Tuning a minibinder against a head-to-tail stopper

The target is a head-to-tail stopper protein from Bacillota: MLTNASCTLYLAEKDRYRRLTAEAVHWEDTRGANVNKTGSTAVDSTTVYIPFSSLPSTALSEKVSGRDFIIRGIVEDDPETVPIRDIVAGHEAFTVTSVKKCDYGSPWMQHWEVGAK

The starting design is an 86-residue minibinder: GRKRRKVVFWLGGNLYKVFIENDDGEFTVIVKDAQTGRVAFELRSSSLEELRRLSKIYLSKLVSERFEEKIEEIAEDIKNLLEELQ

Here is the predicted structure of the unmutated complex.
């Protein structure tokens, strides 16, 4: 399978975080139109397409809390022993802003669509 | 008016983005390779069955013959999604 990335999700659950990994995803960075050479803040966002074979249809919620993070690649840090703040600081983490469950058509169309900034 | 939808599918291990449109009975299907950003094919017709048939033909050119069953399913999905835009 020619996917371009793997990813790690840290999902907030009350006072704890749950770690999920997906080995085969399509990670798509979108650079904002506000990037310039004078050092202004770049607006970066990402859309991650995760087939149900990589993360099952029951794994995520479309209700976005603003406390969840997604990181390109497999991150082994256990949120039970490493504070989420340190995990986020140690990686290029994006805050999840949208989750869409695309549960339609044939299996080849079925996936999660995760937006993050 | 014009009704539009984007869906995606995996075929041959690659992700494709499908942009479908119904402009008062004229249907458009644009399939882009998500890795390269290039348009794999673009079809326009007022006949949903013609679009299903042509989608199957052009999808078959993208991958090996072993994916024929998946290609038939994807082509049917595109037709059904276009029908939903009517």

The site combines target strand residues H26, E28, Y49 and H111 with the N-terminus and a loop running from Y104 to M109. The binder lays its first two strands across the site and sets its second helix against that loop. All structures and binding outcomes here are predictions, with no experimental measurements behind them. Each round changes the parent sequence, meaning the best design so far, and is compared with it. Substitutions are always in the binder.

Round 1. V7A trims a first-strand valine that rests against target Y104 and M109. By the model, the variant is more likely to bind. Alanine keeps the M109 contact and gives up Y104, so a smaller side chain may let the strand settle more comfortably beside the loop. V7A joins the parent sequence.

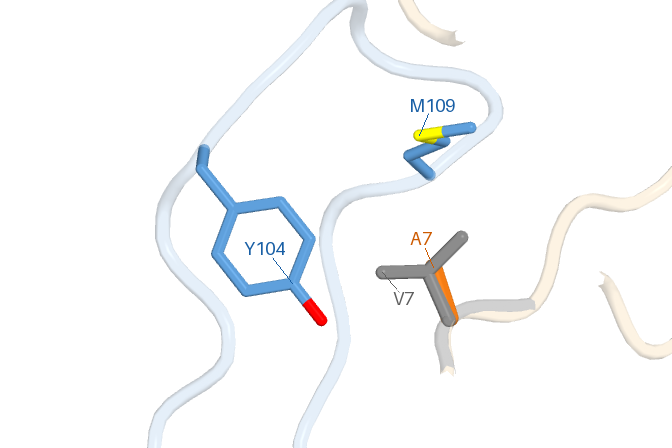
V7A beside target Y104 and M109, with the old side chain gray, the new one orange and target residues blue. These views use one predicted model apiece and draw its polar contacts as dashes; a bond that most other predictions lack is treated as absent in the text.

Round 2. F9H changes a first-strand ring touching target M109, and L15K changes a second-strand leucine lying against target H26 and Y49. Predicted binding becomes far less likely, and the model cannot place the binder reliably. Both substitutions make a hydrophobic contact polar, so either could be responsible. Neither is kept.

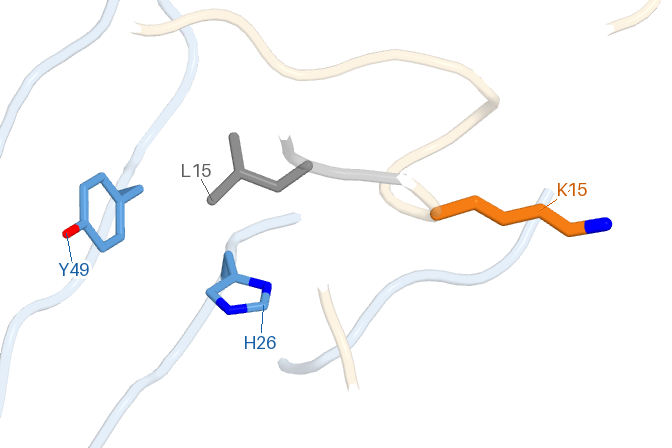
L15K near target H26 and Y49, with the variant overlaid on the earlier design's pose.

Round 3. E73L replaces a second-helix glutamate that hydrogen-bonds to target W108. The model finds this design much less likely to bind and offers no trustworthy arrangement of the complex. Leucine cannot make that bond, but this need not be the cause: its branched, greasy bulk may simply fit poorly beside the loop. E73 stays.

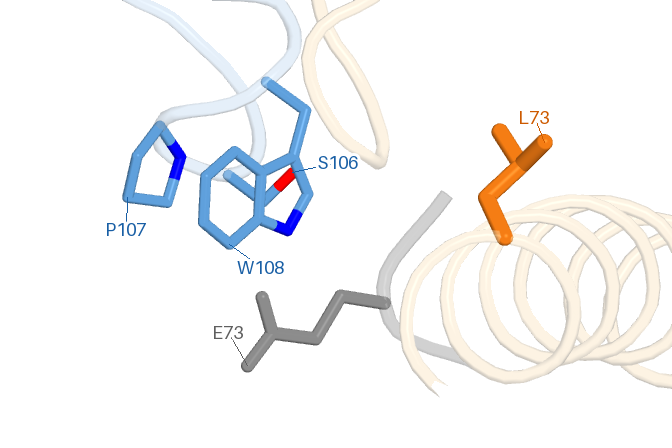
E73L near target S106, P107 and W108, with the variant superimposed on the earlier pose.

Round 4. A7I enlarges the alanine touching target M109. Alongside it, D77E lengthens a second-helix aspartate that contacts target G105, S106 and M109 and hydrogen-bonds to the side chain and backbone of S106. The modelled chance of binding falls sharply. I7 finds no lasting contact, E77 shifts to target Y104 and the G105 backbone, and binder E73 picks up a bond to S106. Binder F9 and L81 lose M109, and binder W10 loses its backbone hydrogen bond to target W108. Extra bulk at either position may displace the loop, and both substitutions are dropped.

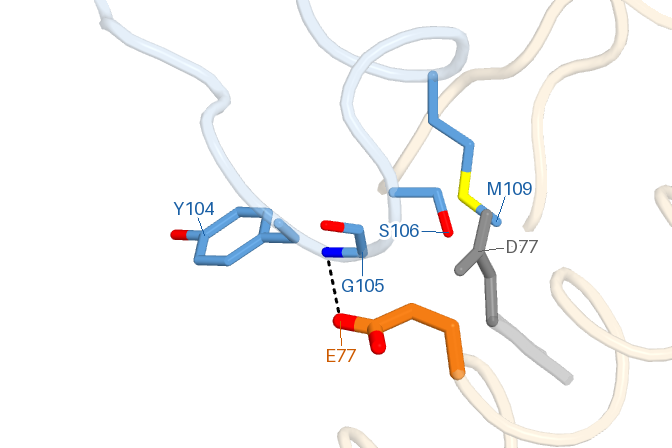
D77E with target Y104, G105, S106 and M109.

Round 5. A7D puts a charge on the alanine next to target M109, while A34V enlarges a loop residue that grazes target H26 and E28. The pair is far less likely to bind, by the model, and its position on the target is uncertain. Burying a carboxylate beside methionine is plausibly costly, though the valine may contribute too. The parent sequence stands.

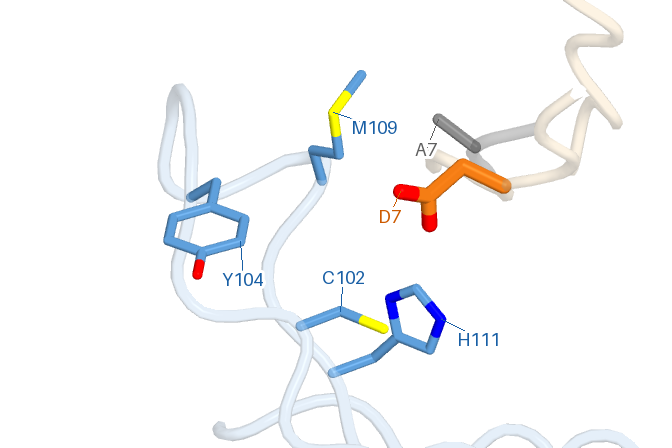
A7D among target C102, Y104, M109 and H111.

Round 6. R5M removes the charge from a first-strand arginine that only brushes target Y104. The model rates binding as much less likely and settles on no dependable pose. So faint an original contact does not explain the drop. The variant is set aside.

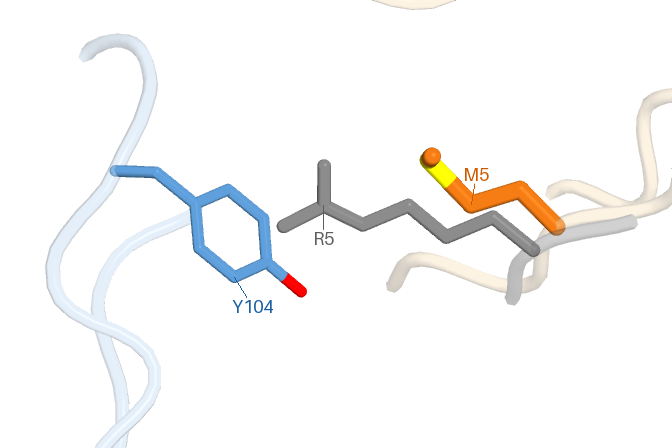
R5M beside target Y104.

Round 7. R5M, at the arginine skimming target Y104, now comes with K70E, which reverses the charge of a second-helix lysine lying against target W108. This combination is far more likely to bind, according to the model. M5 makes no persistent contact, E70 still meets W108, and binder E73 now leans on that ring as well. Since R5M alone does badly, K70E makes the difference in this background, perhaps by seating the helix better against the tryptophan. Whether M5 helps is unknown. Both substitutions enter the parent sequence.

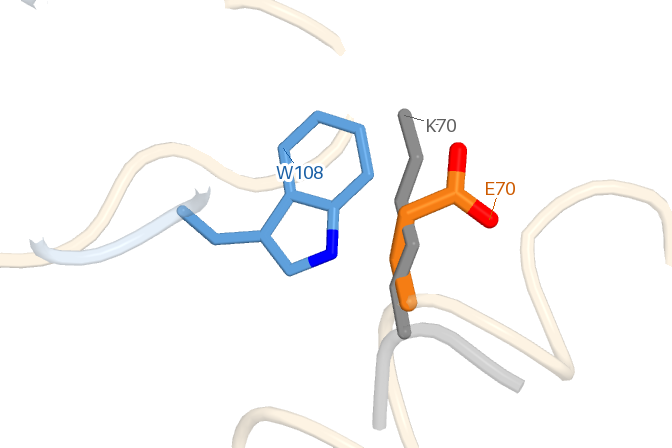
K70E beside target W108.

Round 8. I74V takes one carbon from a second-helix isoleucine that presses against target W108. The result is less likely to bind, by the model. Valine still reaches the ring but probably covers it less fully, so I74 remains.

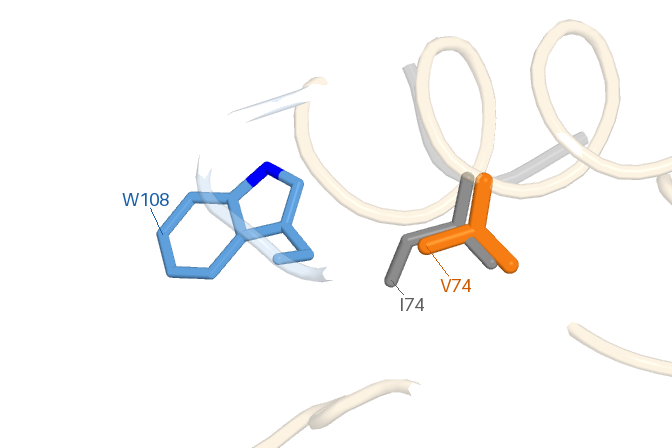
I74V against target W108.

Round 9. L81A shortens a leucine farther along that helix, in contact with target M109. The predicted likelihood of binding drops steeply. Alanine no longer holds any contact with the target, which suggests that M109 needs the cover a leucine provides. L81 is retained.

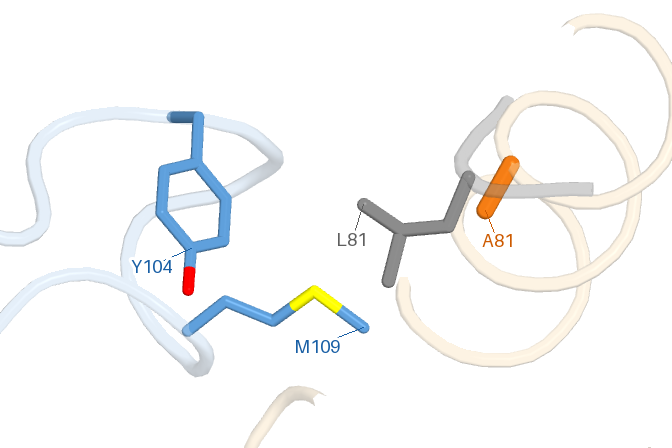
L81A near target Y104 and M109.

Round 10. V18W enlarges a second-strand valine at the fringe of target M109, and D77Y replaces the aspartate bonded to target S106. By the model, binding is much less likely. W18 has no stable target contact, while Y77 lies against target Y104 and M109 without the S106 bonds. Binder K6 gains a salt bridge to target E113, and binder W10 bonds to target L2 but loses its backbone bond to W108. Binder V8 and L81 also lose target H111 and M109, respectively. Either large ring could force this rearrangement, and neither is kept.

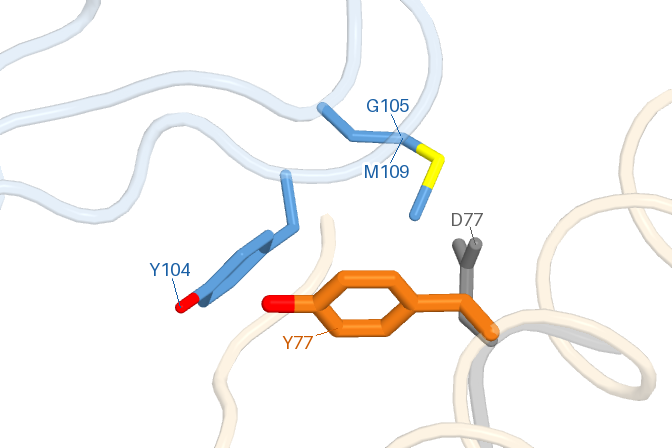
D77Y with target Y104, G105 and M109, with the old binder overlaid on the new pose.

Round 11. N14K alters a second-strand residue just within reach of target L2, and I74T alters the isoleucine against target W108. The model considers this variant far less likely to bind. K14 remains marginal, and T74 now only skims the tryptophan. A smaller, polar residue at 74 would fit the trend from I74V, but the lysine's share cannot be separated out. Both are discarded.

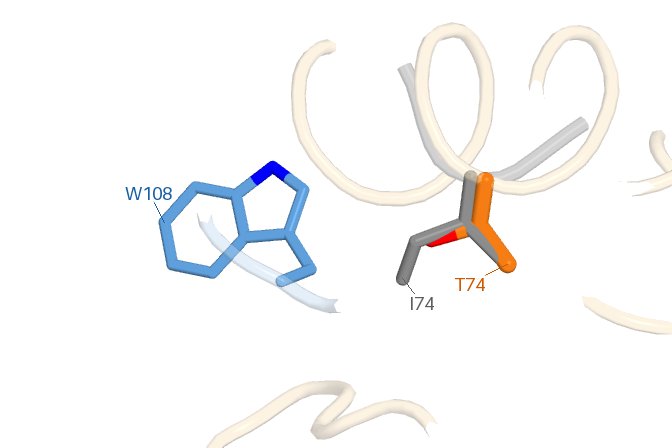
I74T beside target W108.

Round 12. L15M swaps the leucine against target H26 and Y49 for an unbranched side chain. Binding becomes more likely in the model. Methionine keeps the same partners, so the contact pattern does not explain the gain, though a flexible thioether may fit the two rings more closely. The parent sequence takes on L15M.

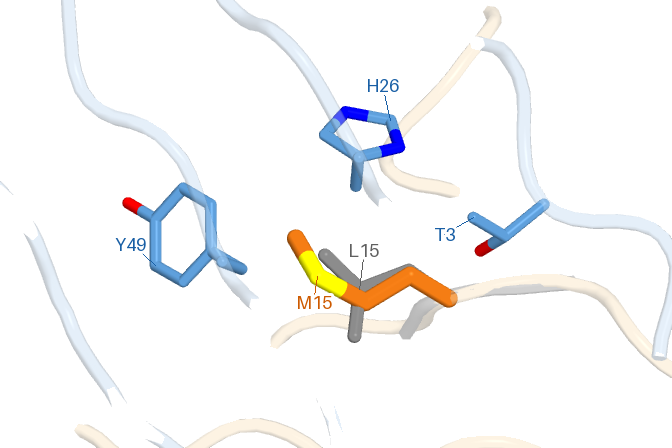
L15M with target T3, H26 and Y49.

Round 13. M15K puts a positive charge where methionine meets target H26 and Y49. The design comes out far less likely to bind, with no well-defined complex in the model. Lysine is also long and flexible, so its charged tip is the probable trouble. This suggests that lysine at 15 could have been enough to spoil round 2. M15 stays.

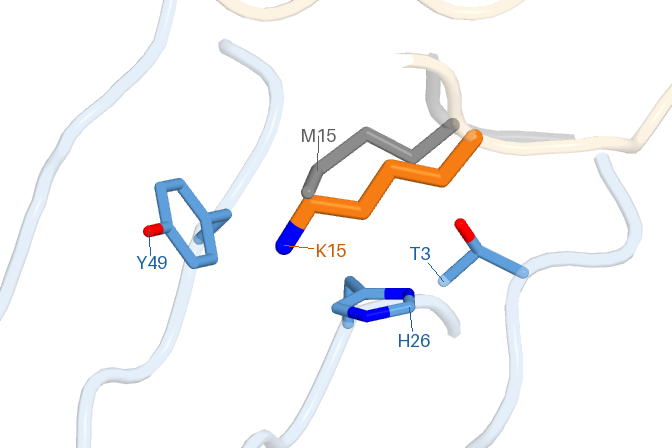
M15K near target T3, H26 and Y49, with the variant placed on the earlier pose.

Round 14. M15E brings a negative charge to target H26 and Y49, while L81I moves the branch point of the leucine touching target M109. Modelled binding is much less likely, and the binder's placement is unresolved. An aversion to charge at 15 would fit the lysine results, although isoleucine at 81 may also hurt. Neither carries forward.

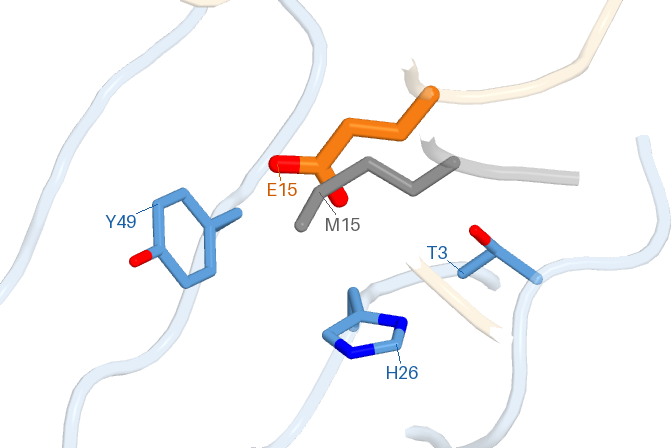
M15E near target T3, H26 and Y49, with the variant superimposed on the earlier pose.

Round 15. N22S changes a second-strand asparagine that has no regular contact with the target. The variant is about as likely to bind as the parent sequence, by the model. Serine also stays clear of the interface, which probably explains the indifference. N22 is left in place.

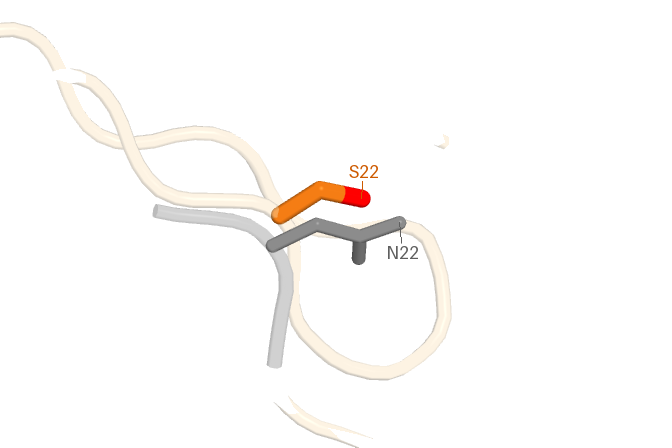
N22S, with no target residue close enough to be drawn.

Round 16. D77S shortens and neutralizes the aspartate that grips target S106 and touches G105 and M109. The model makes binding far less likely. Serine keeps G105, M109 and the bond to the S106 backbone, but loses the bond to the S106 side chain. A hydrogen bond between binder W10 and target T3 also disappears. Taken with the glutamate and tyrosine variants, this suggests the loop needs aspartate's particular reach and carboxylate. D77 stays.

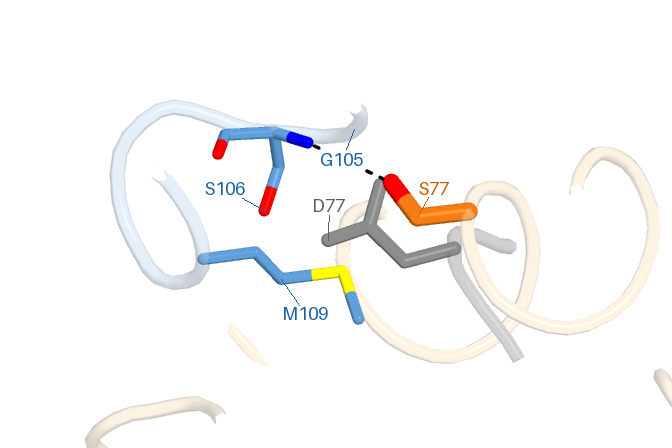
D77S with target G105, S106 and M109.

Round 17. E70L replaces the glutamate lying against target W108. Its predicted prospects of binding are much poorer. Leucine does not stay on the ring, binder E73 stops leaning on it, and binder W10 loses its bond to target T3. Hydrophobicity alone is evidently not enough here, and glutamate may help position the helix. E70 is retained.

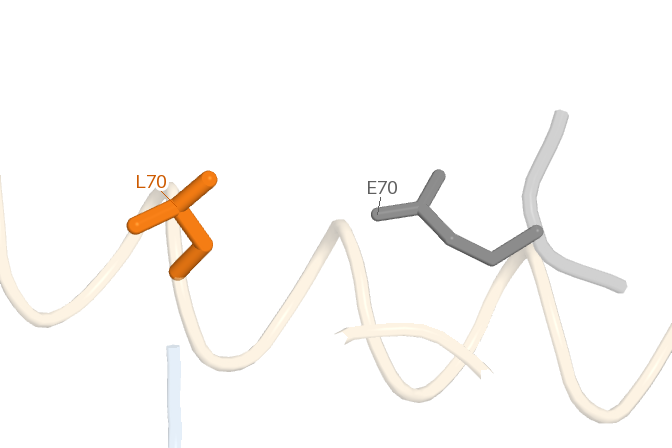
E70L, with the old binder overlaid on the new pose and no target residue near enough to draw.

Round 18. G12K adds a side chain to a turn glycine that grazes target L2, and S64T changes a loop serine with no sustained target contact. Together they are far less likely to bind, by the model. Neither new residue engages the target, and the hydrogen bonds from binder W10 to target T3 and from binder Q35 to target N4 are lost. The turn may need glycine's backbone freedom, but S64T cannot be ruled out. Both are dropped.

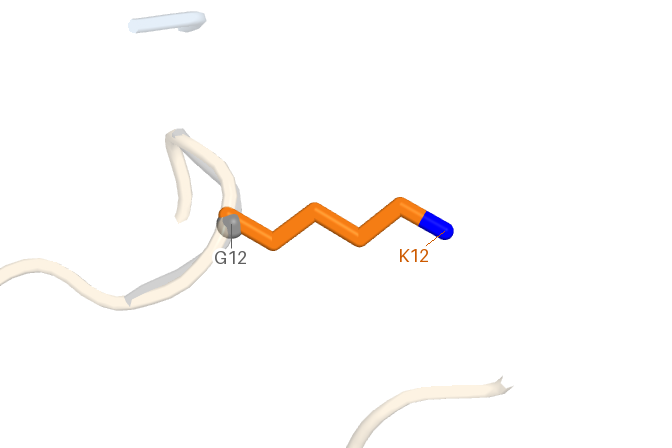
G12K, with no target residue close enough to appear.

Round 19. E73A cuts back the glutamate that both hydrogen-bonds to target W108 and rests against it. The modelled likelihood of binding is essentially unchanged. Alanine only brushes target S106 and W108, so the bond appears dispensable in this parent sequence. The leucine result in round 3 may therefore reflect what leucine adds more than what it removes. With no gain, E73 stays.

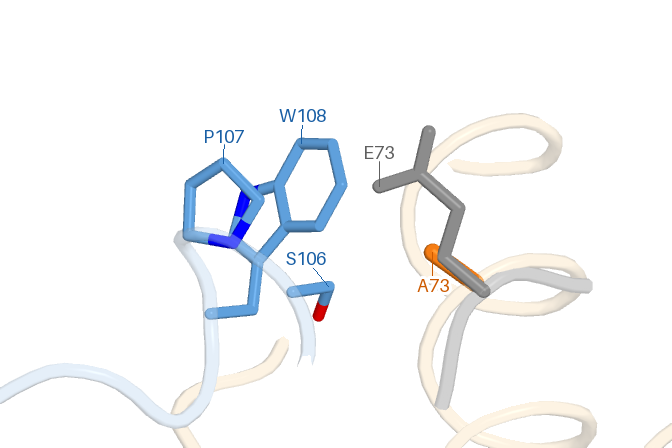
E73A near target S106, P107 and W108.

The best design is the one from round 12, which the model finds far more likely to bind than the start, with a confidently predicted interface. It carries R5M, V7A, L15M and K70E: GRKRMKAVFWLGGNMYKVFIENDDGEFTVIVKDAQTGRVAFELRSSSLEELRRLSKIYLSKLVSERFEEEIEEIAEDIKNLLEELQ

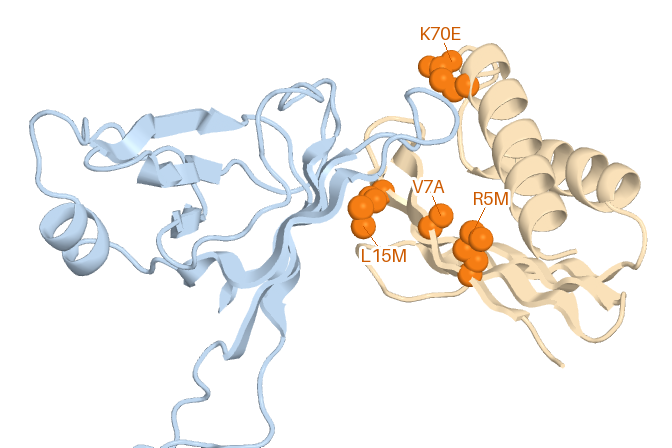
The final complex, with the target pale blue, the binder pale orange and the side chains that differ from the start as orange spheres.

On the binder's strands, the predictions favor a small residue at 7 and an uncharged, hydrophobic one at 15, where methionine does better than leucine against target H26 and Y49. The final interface also rests on residues never varied here. Binder V8 and W10 cover target Y49 and H111, and W10 also touches P51 and hydrogen-bonds to T3 and the W108 backbone. Binder G13 bonds to the target's T3 backbone, binder Q35 bonds to target N4, and binder K17 forms a salt bridge with target E28.

On the helix, the predictions favor glutamate at 70 and isoleucine at 74 against target W108, aspartate at 77 to hold target S106, and leucine at 81 over target M109. Position 73 accepts glutamate or alanine. They argue against charge at 15, leucine at 70 or 73, smaller side chains at 74 or 81, and replacing D77. On less direct evidence, from paired substitutions, they also favor keeping bulk and charge away from 7 and leaving glycine in the turn at 12.